Side-chain substitutions in a nanobody designed against a DUF2750 domain-containing protein

The starting design is a 123-residue nanobody (VHH) that sits against a DUF2750 domain-containing protein from Bacillales, mainly through its CDR3 loop. Every structure and binding outcome described here is computed, not measured. Residues are numbered sequentially along each chain, not by an antibody scheme.

Target sequence: MSQASAQYHAFIQGIVVHKKVWTLKDDGGFPTSTNLNGETVLPFWSLESKVVKIIKKVHAYRDFQPYEIKLEDFINKWITGLEEDGLYVGVNWSGKKATGYDVKPNELLEHITYELEKY

Starting design: QVQLQESGGGLVQPGGSLRLSCAASGFTVSDYNMNWVRQAPGEGREWVSSISAGDGEKYYADSVKGRFTIARDNVKNTLYLLMDSLKSDDTAVYYCARGAKILSGPFPVILSWGQGTQVTVSS

In CDR3, A100 and K101 lie against target D85, and I102 meets target W78, G81 and L82, all helical residues. Binder S104 touches target W78, F107 rests on target strand residues K25 and F30, V109 on target F30 and L42, and L111 on target loop residue L87. The backbones of binder K101, P108 and I110 hydrogen-bond to target D85, F30 and T32, respectively. In the framework, R45 forms a salt bridge with target D26, and W47 a backbone hydrogen bond with target D27. Each candidate is made from the best design so far, called the reference, and compared with it.

Candidate 1 carries A100N, K101Y and I110F in CDR3: a far worse predicted binder. In the reference, A100 and K101 contact target D85, and the I110 backbone bonds to target T32. The candidate cannot be placed reliably on the target, so its contacts are unknown and no single substitution can be blamed.

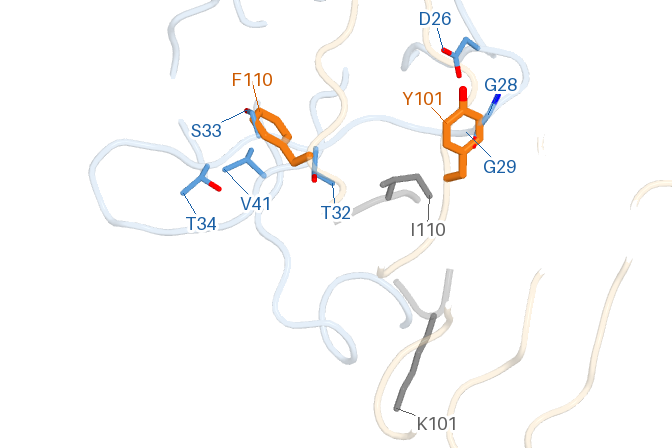
I110F and K101Y overlaid on the reference pose near target G28, T32 and T34, with old side chains gray, new ones orange and target residues blue. Dashes in these pictures mark polar contacts in a single prediction; the text goes by what most predictions agree on, which may be fewer bonds.

Relative to the reference, F107D and V109I in CDR3 (candidate 2) make the predicted interaction stronger. Binder D107 still touches target K25 and F30, and its carboxylate adds a salt bridge with the lysine. The larger I109 keeps target F30 and L42 and also reaches W78. Elsewhere, binder R45 gains contact with target G28, while I102 loses target L82. Charge pairing and fuller hydrophobic packing may both contribute, and both substitutions are carried forward.

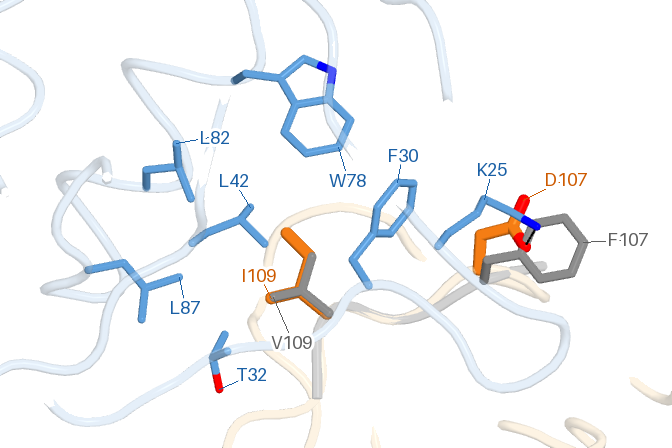
F107D and V109I with target K25, F30, L42 and W78.

Carrying V29F in CDR1 and I102L and P108A in CDR3, candidate 3 forms a modelled interaction stronger than that of the reference. Binder L102 keeps the contacts with target W78, G81 and D85 and adds K77 and L82, suggesting that leucine's shape suits this helical surface. A108 preserves the backbone bond with target F30 but gives up proline's contact with target G29. Binder position 29 has no stable contact before or after. The backbone of binder P106 now bonds to target K25, against which D107 stops packing while keeping its salt bridge. All three substitutions enter the reference, their separate effects unresolved.

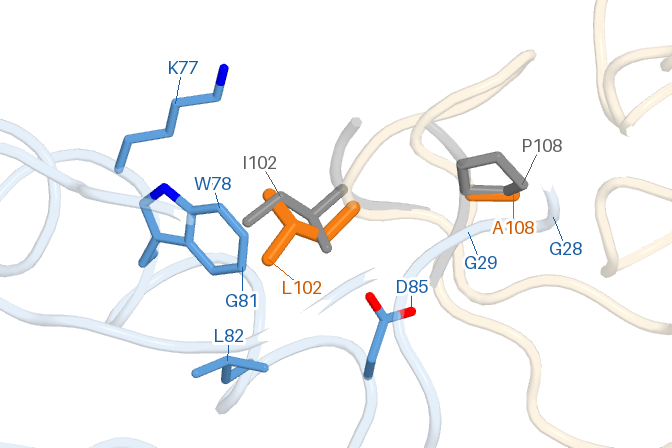
I102L and P108A with target G29, K77, W78, G81 and L82.

For predicted binding, K58T in CDR2 (candidate 4) is essentially inconsequential. Neither lysine nor threonine engages the target steadily, which may be why removing the charge matters little. The reference keeps K58.

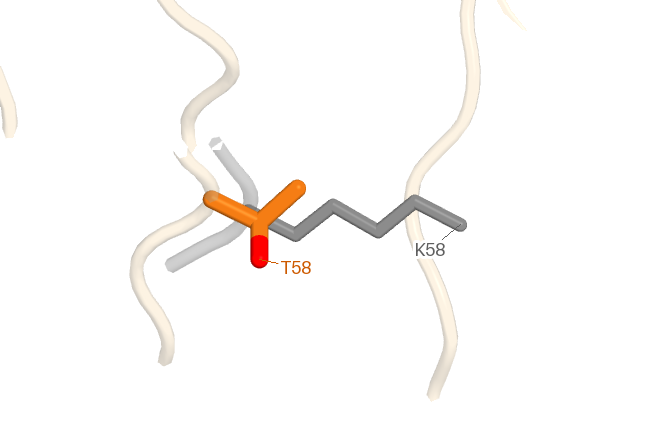
K58T, with no target residue close enough to be drawn.

Candidate 5 carries A100K, L102K and A108Q in CDR3: a far worse predicted binder. In the reference, these positions meet target D85, the surface around W78 and the F30 backbone, respectively, whereas the candidate has no dependable pose. Placing a charged lysine against target W78 and L82 is a plausible cause, but it is not tested alone. The reference stands.

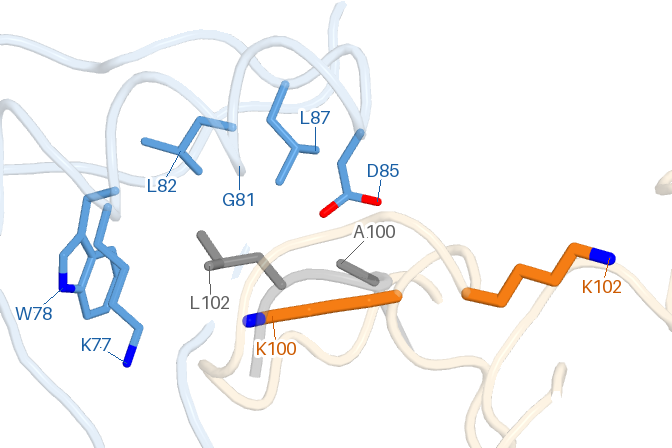
A100K and L102K overlaid on the reference pose near target W78, L82 and D85.

Relative to the reference, S52T in CDR2 and I110V in CDR3 (candidate 6) make the computed interaction stronger. Binder V110 forms the same backbone hydrogen bonds to target F30 and T32 as isoleucine, and both residues are β-branched, a shape that suits an extended chain. Binder position 52 has no lasting contact in either design. The contacts do not explain the gain, and both substitutions are kept.

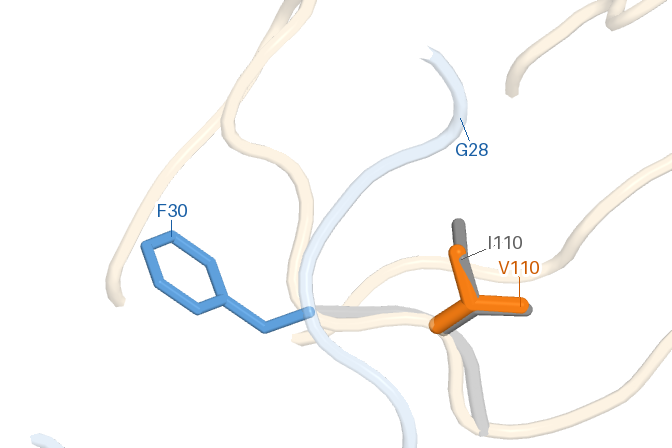
I110V with target G28 and F30.

Carrying D55E in CDR2, candidate 7 forms a predicted interaction that roughly matches that of the reference. The side chain lengthens but keeps its charge, and neither version touches the target consistently. The reference retains D55.

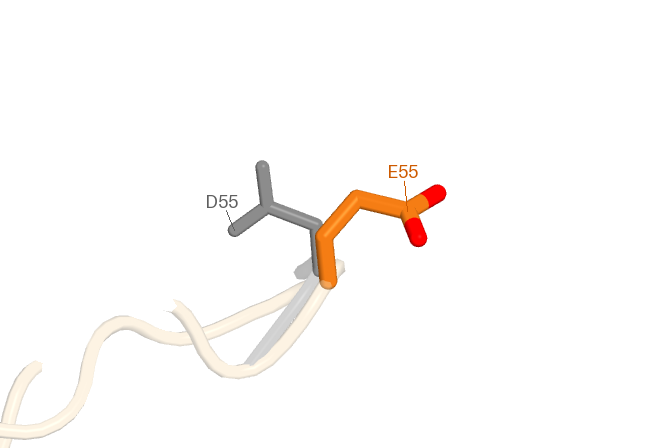
D55E, with no target residue near enough to appear.

For modelled binding, combining G99S, A100P and D107F in CDR3 (candidate 8) is severely harmful. In the reference, G99 has no steady partner, A100 lies against target D85, and D107 pairs with target K25 and touches F30. No reliable complex emerges for the candidate. Phenylalanine cannot form the salt bridge, although the starting design accommodates it here, and proline may distort the loop. The causes cannot be separated, and the candidate is dropped.

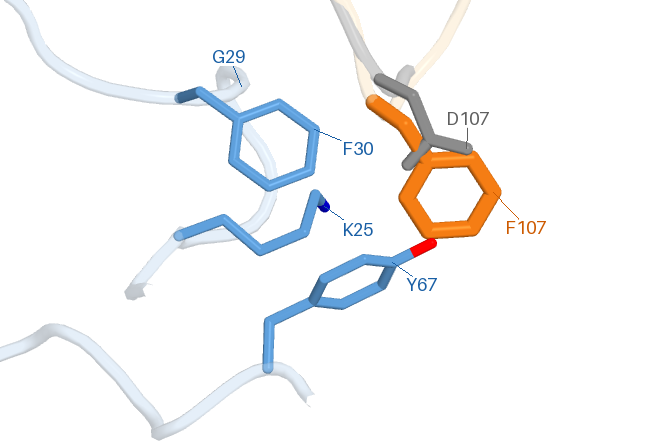
D107F overlaid on the reference pose near target K25, F30 and Y67.

Candidate 9 carries L103Y in CDR3: a far worse predicted binder. Binder L103 nestles against target F30 and W78, and with tyrosine there the binding mode becomes uncertain. Since nothing else changes, the larger, more polar ring probably fits poorly against these aromatic residues. Leucine stays.

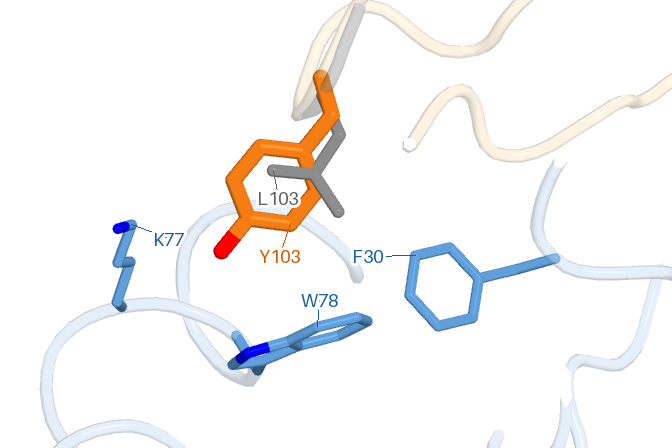
L103Y with target F30, K77 and W78.

Relative to the reference, L102F and L111K in CDR3 (candidate 10) make the predicted interaction much weaker. Binder L102 covers target K77, W78, G81 and L82, and L111 meets target L87, but their replacements cannot be positioned with confidence. Phenylalanine may crowd the helical surface, or lysine may bring charge to a hydrophobic contact. Neither is adopted.

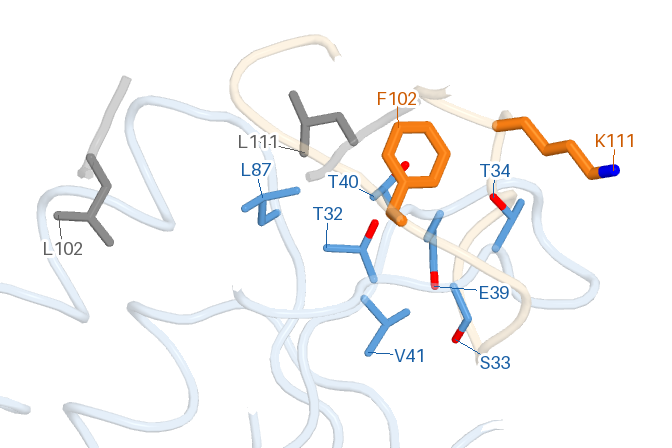
L102F and L111K overlaid on the reference pose, with target T32, T40 and L87.

Carrying G99S alone in CDR3, candidate 11 forms a computed interaction stronger than that of the reference, which it replaces. Neither residue contacts the target steadily, so contacts offer no explanation, though serine may restrain a loop that glycine leaves flexible. The result also points to A100P, D107F or their combination with serine as the problem in candidate 8.

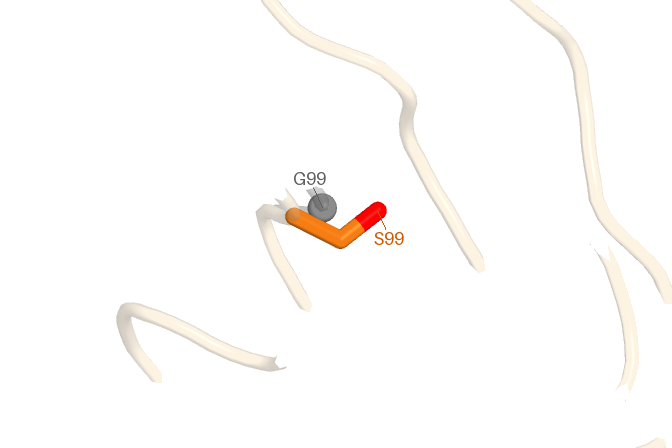
G99S, with no target residue within drawing range.

For predicted binding, D107T in CDR3 (candidate 12) is very harmful. Threonine only grazes target K25 and F30, the salt bridge disappears, and binder P106 loses its backbone bond to K25. This single substitution suggests that the carboxylate helps hold this stretch of the loop against the target lysine. Aspartate is retained.

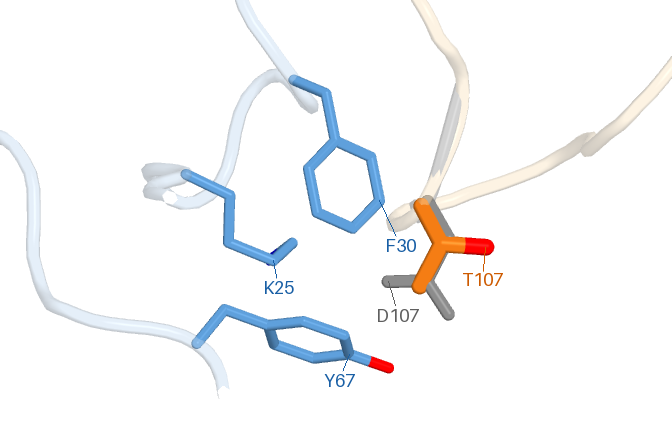
D107T with target K25, F30 and Y67.

Candidate 13 carries A108N in CDR3: no appreciable change in predicted binding. Asparagine keeps the backbone bond with target F30 and adds a hydrogen bond to the backbone of target G28. The new bond may merely repay the cost of removing water from the amide. The reference keeps A108.

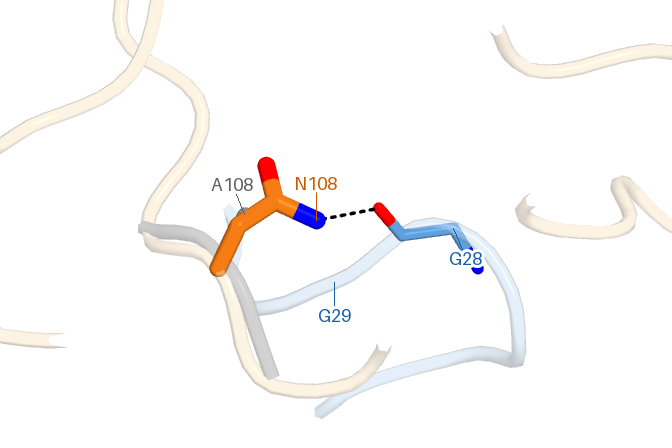
A108N with target G28 and G29.

Relative to the reference, L111H in CDR3 (candidate 14) makes the modelled interaction far weaker. Binder L111 makes a hydrophobic contact with target L87, whereas the histidine variant finds no well-defined placement. A preference for a nonpolar side chain would fit both this result and that of L111K in candidate 10. Leucine remains.

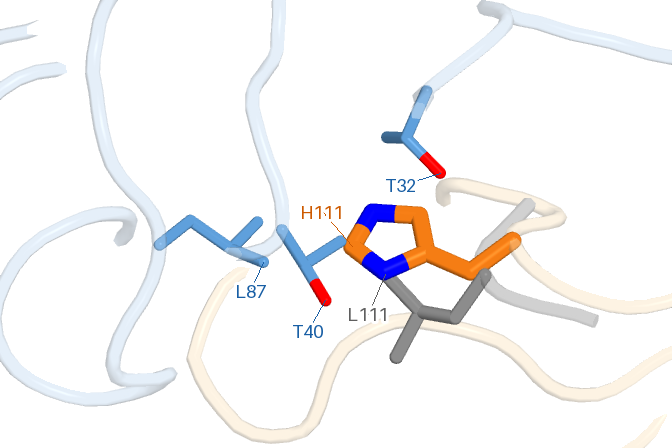
L111H overlaid on the reference pose near target T32, T40 and L87.

Carrying L103F and I109L in CDR3, candidate 15 forms a predicted interaction far weaker than that of the reference. Binder L103 and I109 share target F30 and also touch target W78 and L42, respectively, while the candidate's pose is unresolved. Both replacements are hydrophobic, so shape probably matters, although either could be responsible. Neither is kept.

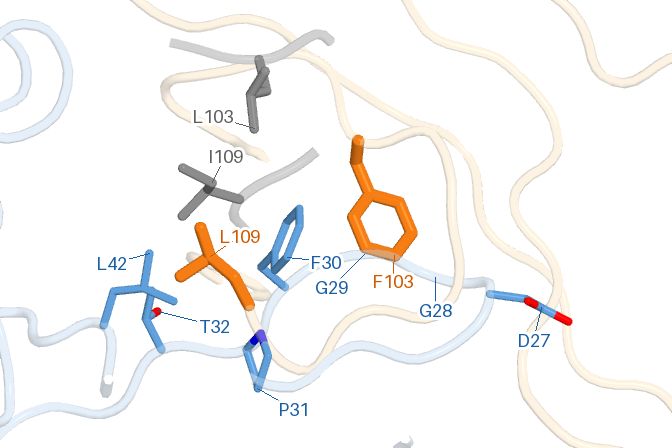
L103F and I109L overlaid on the reference pose near target F30, P31 and L42.

The best design overall is candidate 11, which carries V29F, S52T, G99S, I102L, F107D, P108A, V109I and I110V. It is predicted to bind far better than the starting design, with a confidently modelled interface.

Final design: QVQLQESGGGLVQPGGSLRLSCAASGFTFSDYNMNWVRQAPGEGREWVSSITAGDGEKYYADSVKGRFTIARDNVKNTLYLLMDSLKSDDTAVYYCARSAKLLSGPDAIVLSWGQGTQVTVSS

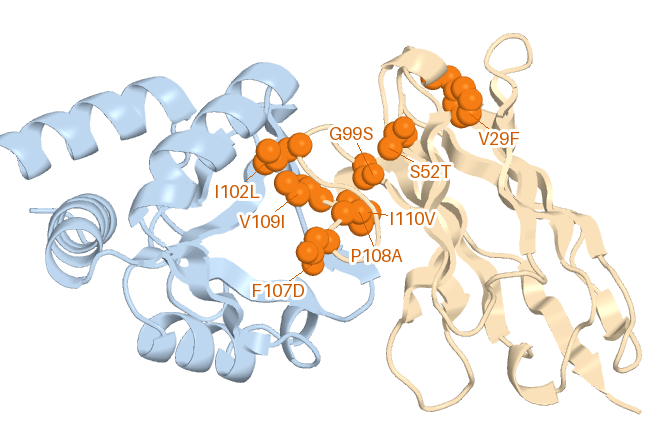
The final complex, with the target pale blue, the binder pale orange and side chains that differ from the start as orange spheres.

The predictions favor an interface carried by binder residues 100 to 111, supported by framework V37 and W47 at target G28 and D27. They favor aliphatic side chains of particular shapes: L102 against target W78, G81 and L82, L103 against target F30 and W78, I109 against target F30 and L42, and L111 against target L87. Aspartate is preferred at binder position 107, opposite target K25. Binder K101, P106, A108 and V110 contribute backbone hydrogen bonds, and position 108 accepts asparagine about as well as alanine. Serine is favored over glycine at binder position 99 despite lacking a steady contact.

The predictions argue most clearly against tyrosine at binder position 103, threonine at 107 and histidine at 111. Replacing the small A100 beside target D85, or putting lysine or phenylalanine at binder position 102, also looks unfavorable, though that evidence comes only from combined substitutions.